# Side-chain choices in a minibinder for a thioredoxin-like protein

The target is a thioredoxin-like fold domain-containing protein from the Parcubacteria group.

Target sequence: MITIQFVTVPGCHECAKAKKIFEELKPQYPEMQITEIDVTSPEGMTLVQKYGIFSSPGIIVNGELFSTGALKKDEFIKKLDELRK

Starting binder: NSKEEKEKMVVIIEEVEKMFRLYRKKDKKGVYKQARKIRRLARKVGSKEFRVFAKLAIRGVLFAVENPEEVDDESFDSKERLFLILLRRMVSQ

A model of the two together, with the target as the first chain:
């Protein structure tokens, strides 16, 4: 099980790009469970504070901050492969 | 959130907006000076949540100053949107 909390901001281009990466990878990584969280929701505001999110999107993998801002596909794939083992 | 507290928040939000404008003008010295001003003002706000969001806004802009290859104009605009939404929400509560 790979749990991804995907913290998004309205109108965020990098958030849209990250969504495309998730959809592209989902067939290869069916164990990914992605929850999209709007930054303006109470949960989103809590996650920003808890993880120190300073760019959008904020991407939290299995309870650990993975990245903020532009999602780098190759680095993300590497992380997913690590978690499979 | 008292009226006095919210008035302090509004002032800080204006200073944060100025910090984002200074970055766009490529005034790095001005950004650091503005960050120090915002930190001083934020200490006077009782809301811990507001103070954290103000600090994260500073961190976000300073990250862009120090890592310009990692932050293009669209991502910088999104960063501003992120923090202005969060800070303004605190005033509206």
């Amino acid at each position: 099980m790979i749990t991804i909390q995907f913290v998004t901001v309205p109108g965020c281009h990098e958030c849209a790009k990250a969504k495309k990466i998730f959809e592209e990878l989902k067939p290869q990584y069916p164990e990914m469970q992605i929850t999209e969280i709007d930054v303006t929701s109470p949960e989103g505001m809590t996650l920003v504070q808890k993880y120190g999110i300073f760019s959008s999107p904020g991407i939290i993998v299995n309870g650990e901050l993975f990245s903020t801002g532009a999602l780098k596909k190759d680095e993300f794939i590497k992380k997913l492969d690590e978690l499979r083992k | 959130n008292s009226k006095e507290e919210k008035e302090k928040m509004v002032v800080i939000i204006e200073e944060v907006e100025k910090m984002f404008r200074l970055y766009r003008k490529k005034d790095k010295k001005g950004v650091y000076k503005q960050a120090r001003k915002i930190r001083r003002l934020a200490r006077k706000v009782g809301s811990k949540e507001f103070r954290v969001f103000a600090k994260l806004a500073i961190r976000g802009v300073l990250f862009a100053v120090e890592n310009p290859e990692e932050v293009d104009d669209e991502s910088f605009d999104s960063k501003e949107r992120l923090f202005l939404i969060l800070l303004r929400r605190m005033v509206s509560q």

All structures and binding changes here are computed predictions, not laboratory measurements.

## The hydrophobic core and its borders

Here S75→E + L82→F lowers predicted binding relative to the starting design, our first reference. Both mutations lie in binder helix 4. F82 reaches further across the target than leucine, adding V48, I53 and S56 but losing S55, while E75 brings a negative charge against target E14. Either crowding or repulsion could be responsible.

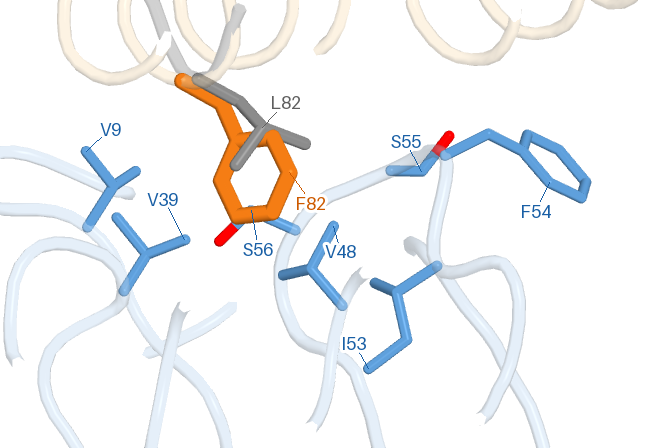
L82→F, with the old side chain in gray, the new in orange, and target residues including V9, V39, V48 and I53 in blue. Each close-up shows one of several predicted models, with close polar atoms joined by dashes; the text follows the consensus of the predictions, so the two can differ.

F53→N + F83→Y, compared with the reference, is predicted to reduce affinity sharply. In the reference, F53 of binder helix 3 rests on target M45, V48 and Q49, and binder F83 meets target F54. The variant cannot be placed reliably, so lost hydrophobic packing is only a plausible explanation.

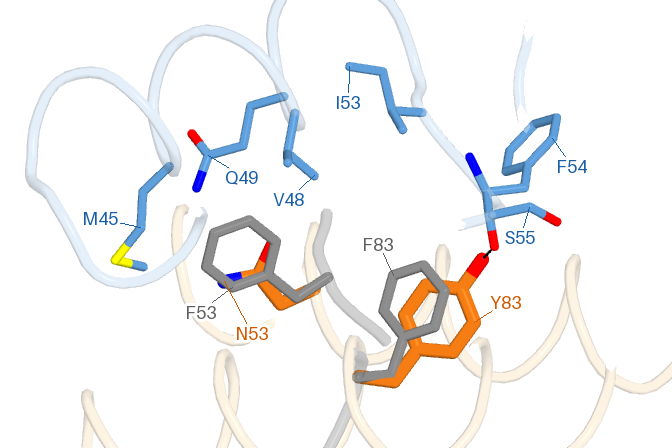
F53→N + F83→Y with target M45, V48, Q49 and F54.

The binder is changed by K79→M, and predicted binding weakens. The helix 4 lysine donates hydrogen bonds to target S55 and the backbone of target F54. Methionine cannot replace these and only grazes both residues, which may explain the cost in this setting.

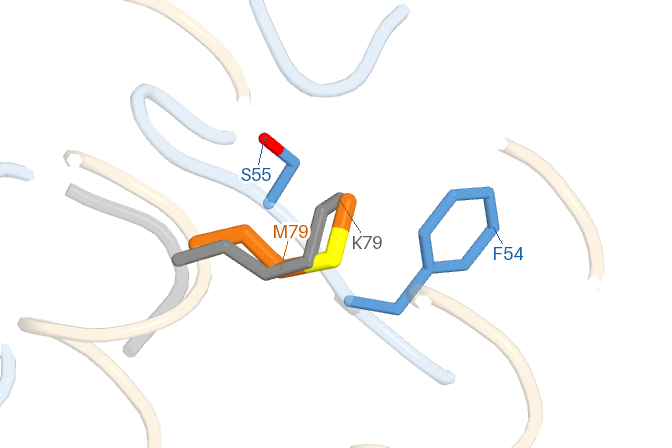
K79→M beside target F54 and S55.

L56→V in the binder produces much looser modelled binding than the reference. The helix 3 leucine lies against target V48 and G52, whereas the variant has no dependable docking geometry. Valine is shorter and less suited to helices, so it may fail to fill this space.

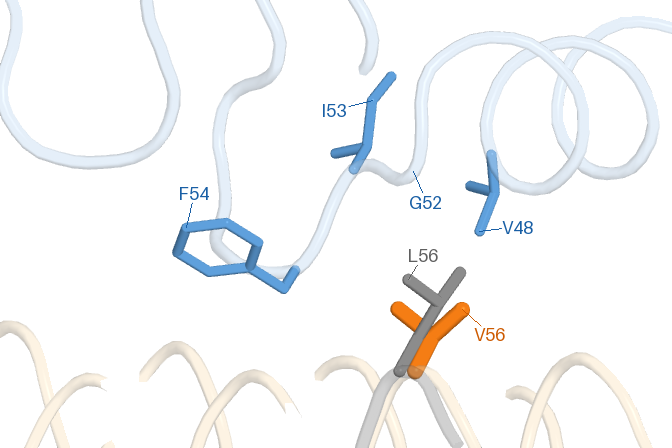
L56→V opposite target V48 and G52.

Here L56→P + E70→D greatly lowers predicted binding, and the binder's placement is again uncertain. Proline removes the same leucine and probably distorts helix 3, while shortening loop residue E70 could strain its salt bridge to target K72. The two effects cannot be separated.

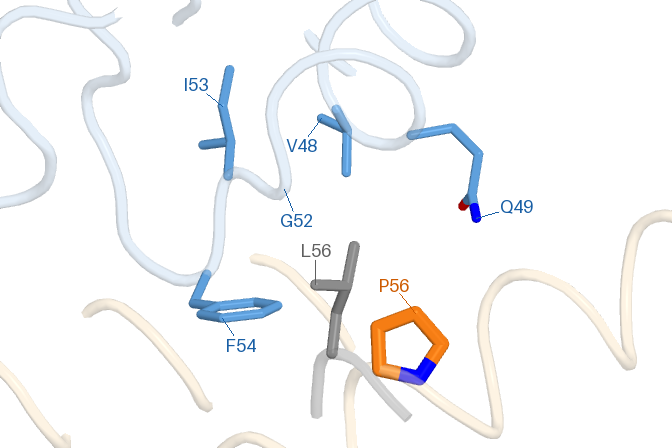
L56→P near target V48, Q49 and G52.

## The target helices at H13 and M45

S78→D, compared with the reference, is predicted to enhance affinity. The helix 4 serine scarcely reaches the target, but aspartate nestles against target C12 and H13 and hydrogen-bonds to H13 and the backbone of H13 and E14. These last two residues begin a helix, where free amide groups suit a carboxylate, probably enough to outweigh the nearby E14 charge. This variant becomes the reference.

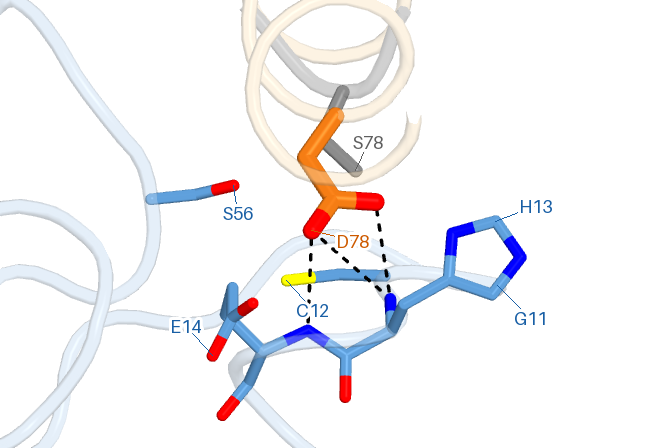
S78→D at target C12, H13 and E14.

The binder is changed by F53→D. What follows is a predicted impairment of binding. Aspartate hydrogen-bonds to target Q49 but gives up the ring's packing against M45, V48 and Q49, and binder L56 also loses target V48. A polar contact appears to be a poor exchange for covering this largely nonpolar patch.

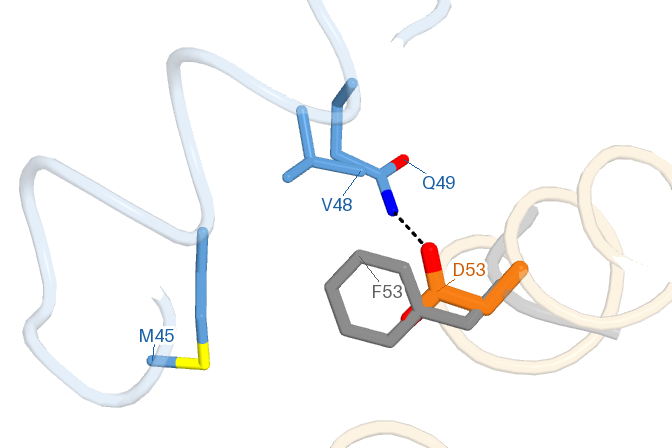
F53→D facing target M45, V48 and Q49.

R89→K + M90→V in the binder produces tighter predicted binding than the reference, and both mutations are carried forward. Near the end of helix 4, arginine contacts target T40 and bonds to its backbone; lysine leans on target M45 instead. V90 just brushes M45, where methionine has no lasting contact, and binder E49 also moves onto M45. A better fit around that residue may explain the gain, though neither mutation is tested alone.

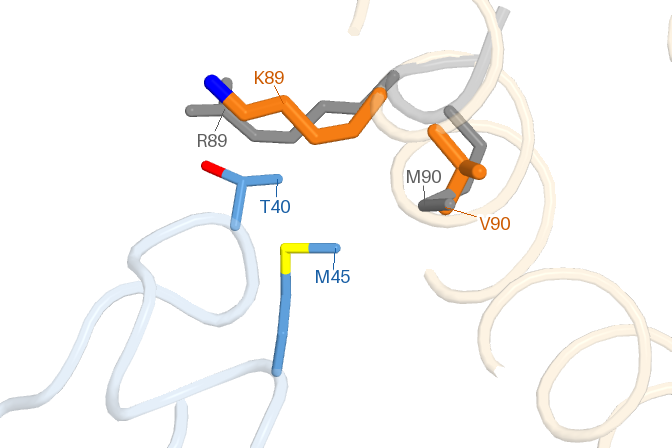
R89→K + M90→V near target T40 and M45.

## Binder helix 4 and the target loops

Here E74→Y + L82→Y lowers predicted binding. Binder Y74 keeps contact with target H13 but loses the salt bridge to K17. Y82 adds contacts along target I53 to S56, including a hydrogen bond to the I53 backbone, while binder L56 loses target V48. The larger ring may disturb neighbouring packing, so extra contacts need not mean a better fit.

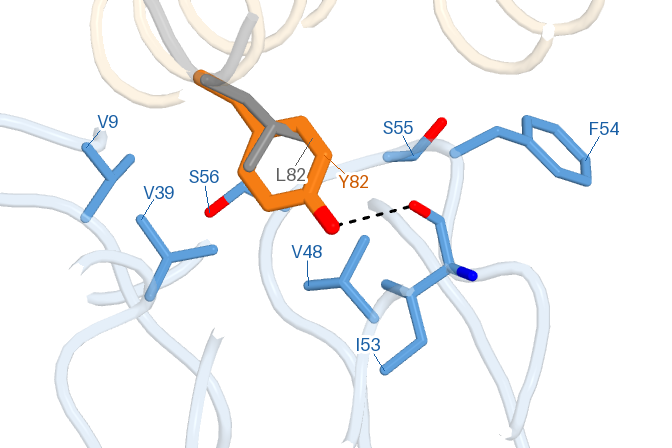
L82→Y among target V9, V39, V48 and I53 to S56.

K79→M + I85→A, compared with the reference, is predicted to enhance affinity, and the pair is kept. M79 again gives up the hydrogen bonds to target F54 and S55. Isoleucine at 85 presses on target T40, whereas alanine only skims V9 and T40. These reduced contacts do not explain the gain. Because K79→M alone is unfavorable in the starting design, trimming position 85 may help, but the intervening mutations could also change how methionine fits.

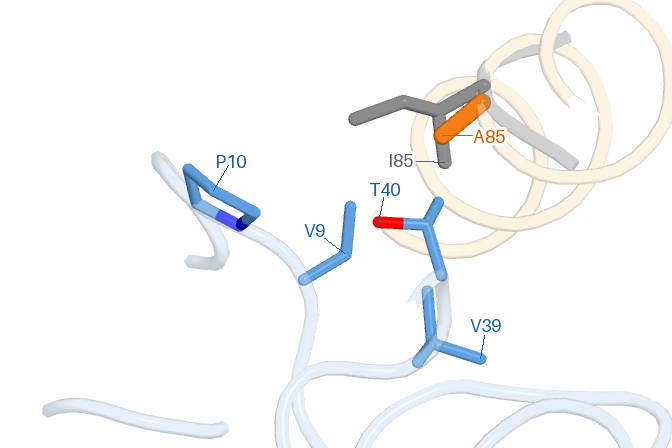
I85→A beside target V9, P10, V39 and T40.

The binder is changed by D72→P + D78→T, with a loss of predicted binding. Proline removes a loop charge near target E14 and makes no stable contact. T78 still touches target C12 but lacks the backbone hydrogen bonds to H13 and E14, and binder E74 loses its bridge to target K17. This supports a role for D78, although proline may contribute.

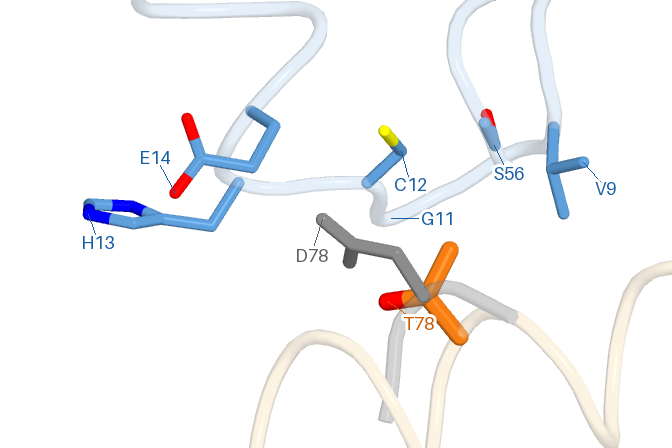
D78→T at target C12, H13 and E14.

G60→Y + R81→K in the binder produces far looser modelled binding than the reference. Tyrosine presses against target F54, which glycine hardly reaches, while K81 loses arginine's contacts with target V9 and G11. The binder shifts, and its E70 parts from target K72. Added bulk, lost arginine packing or both could drive the displacement.

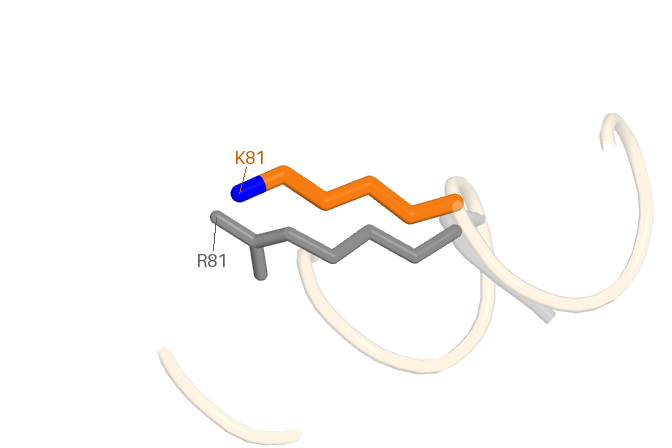
R81→K, with the old binder laid onto the new pose and no target residue close enough to draw.

## The polar rim and the adjoining core

Here E70→K keeps predicted binding about steady, and the reference stays as it is. The binder loop loses its salt bridge to target K72, and lysine finds no regular partner. The bridge therefore seems dispensable, as water-exposed ion pairs often are.

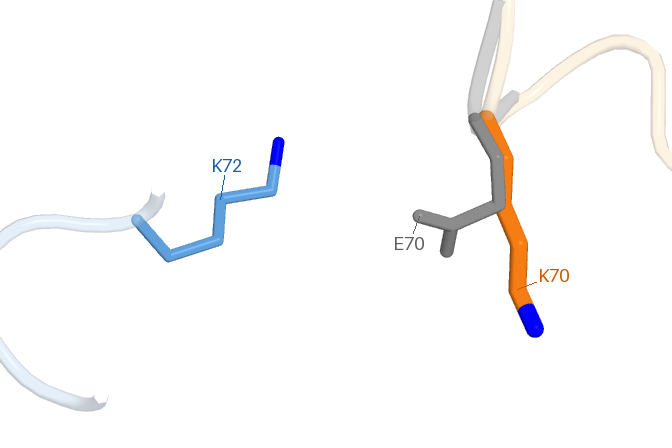
E70→K with target K72.

E49→M + L82→M, compared with the reference, is predicted to preserve affinity and is not adopted. On binder helix 3, M49 retains contact with target M45 but drops the hydrogen bond to target Q49. M82 keeps leucine's target partners, V39, S55 and S56, and adds V9, I53 and F54. Flexible methionine may adapt to this site more easily than a ring.

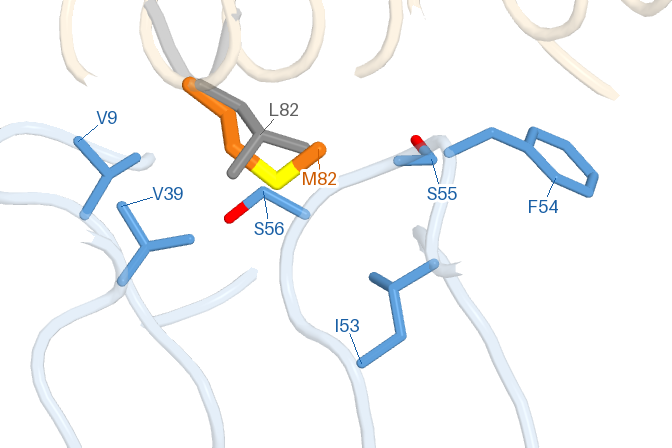
L82→M among target V9, V39 and I53 to S56.

The binder is changed by E74→Y, with no net effect on predicted binding, so glutamate stays. Tyrosine maintains contact with target H13 while losing both the attraction to K17 and the repulsion from E14, which may cancel. This result points toward L82→Y as the liability in the earlier pair, though the reference has since changed.

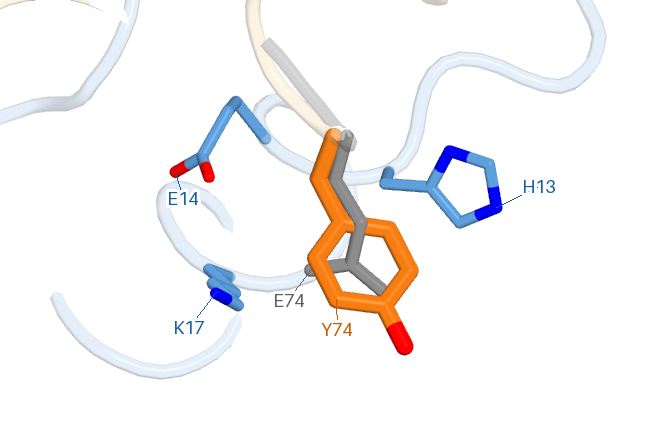
E74→Y near target H13, E14 and K17.

E49→Q + E74→N in the binder produces predicted binding comparable to the reference, which is retained. The neutral amides keep their contacts with target M45 and H13, respectively. The hydrogen bond to target Q49 and the charge interactions with E14 and K17 disappear, suggesting little net dependence on either binder charge.

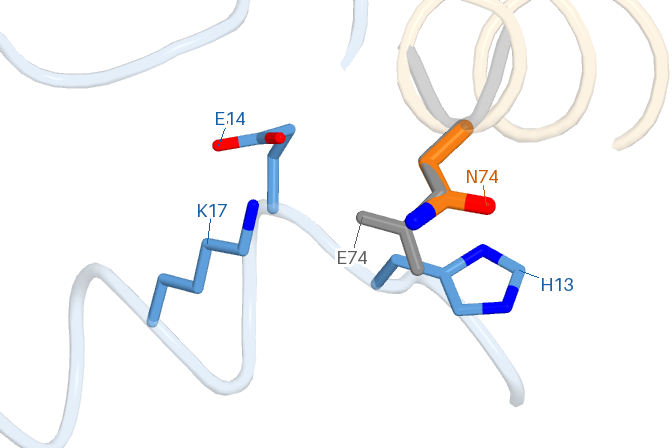
E74→N near target H13, E14 and K17.

Here E74→W + L82→V lowers predicted binding. Tryptophan keeps only target H13, as the tolerated tyrosine and asparagine do. Valine touches target V9 and S56 but loses leucine's contacts with V39 and S55. An underfilled site at 82 is the likelier cause, although a cost from tryptophan cannot be excluded.

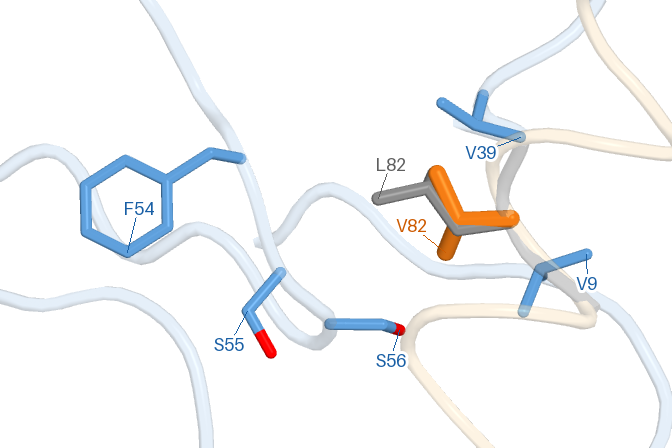
L82→V with target V9, V39, S55 and S56.

F53→Y + D72→L, compared with the reference, is predicted to leave affinity about the same, and neither mutation is kept. Tyrosine preserves the ring's packing against target M45, V48 and Q49 and adds hydrogen bonds to Q49 and the M45 backbone. L72 removes a charge near target E14 without gaining a partner. The new bonds may merely repay the cost of taking the hydroxyl out of water.

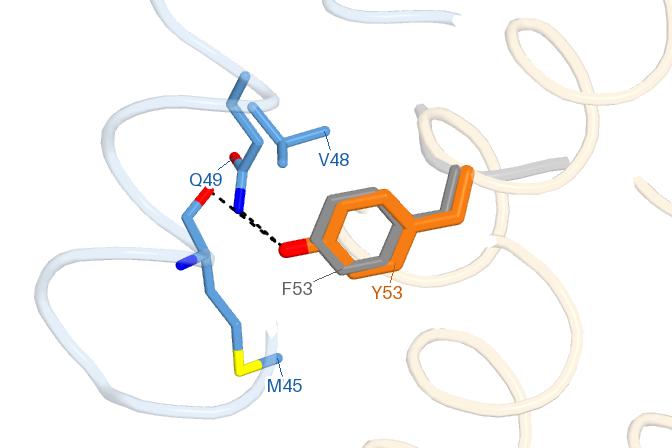
F53→Y against target M45, V48 and Q49.

The binder is changed by E49→D + F53→Y. Predicted binding is essentially unaffected, and the reference stands. Binder D49 keeps the hydrogen bond to target Q49 but no longer reaches M45, while Y53 repeats its packing and hydrogen bonds. Both tyrosine variants suggest that the ring matters more than the hydroxyl.

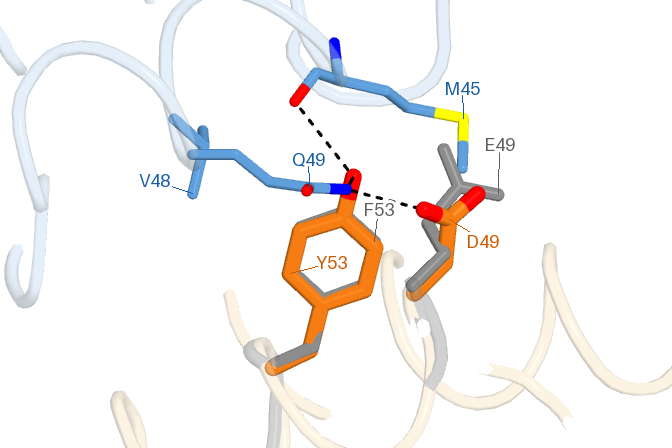
E49→D + F53→Y with target M45, V48 and Q49.

## The interface as a whole

The best design carries S78→D + K79→M + I85→A + R89→K + M90→V. It is predicted to bind far better than the start, and its interface is modelled with confidence.

Final binder: NSKEEKEKMVVIIEEVEKMFRLYRKKDKKGVYKQARKIRRLARKVGSKEFRVFAKLAIRGVLFAVENPEEVDDESFDDMERLFLALLRKVVSQ

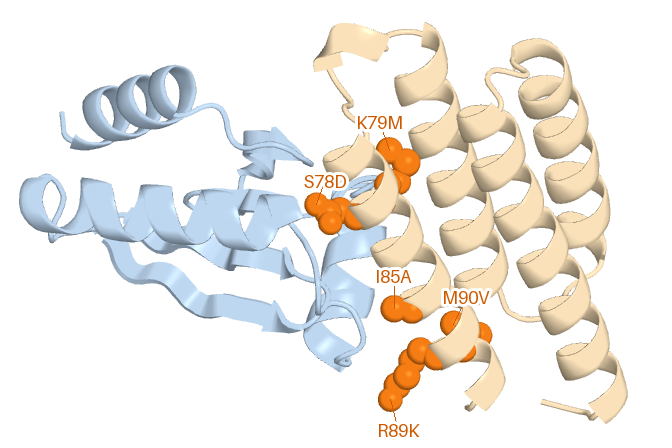
The final complex, with the target in pale blue, the binder in pale orange, and side chains that differ from the start as orange spheres.

The predictions favor a closely fitted hydrophobic core on binder helices 3 and 4. It has an aromatic ring at 53 over target M45, V48 and Q49, leucine at 56 against target V48 and G52, and leucine or perhaps methionine at 82 beside target V39, S55 and S56. Binder R59, F63 and F83 surround target F54, R81 covers target V9 and G11, and L86 meets target V39 and V48, although none of these is varied alone.

The most clearly favored polar residue is aspartate at binder position 78, bonded to the backbone at the start of the target's H13 helix. Binder M79 with A85, and K89 with V90, are supported only as pairs. Binder rim positions 49, 70, 72 and 74 appear more permissive.

The predictions disfavor small polar residues at binder position 53 and valine at 56. Paired mutations also argue, less directly, against proline at 56, rings or valine at 82, and a bulky residue at 60 combined with the loss of R81.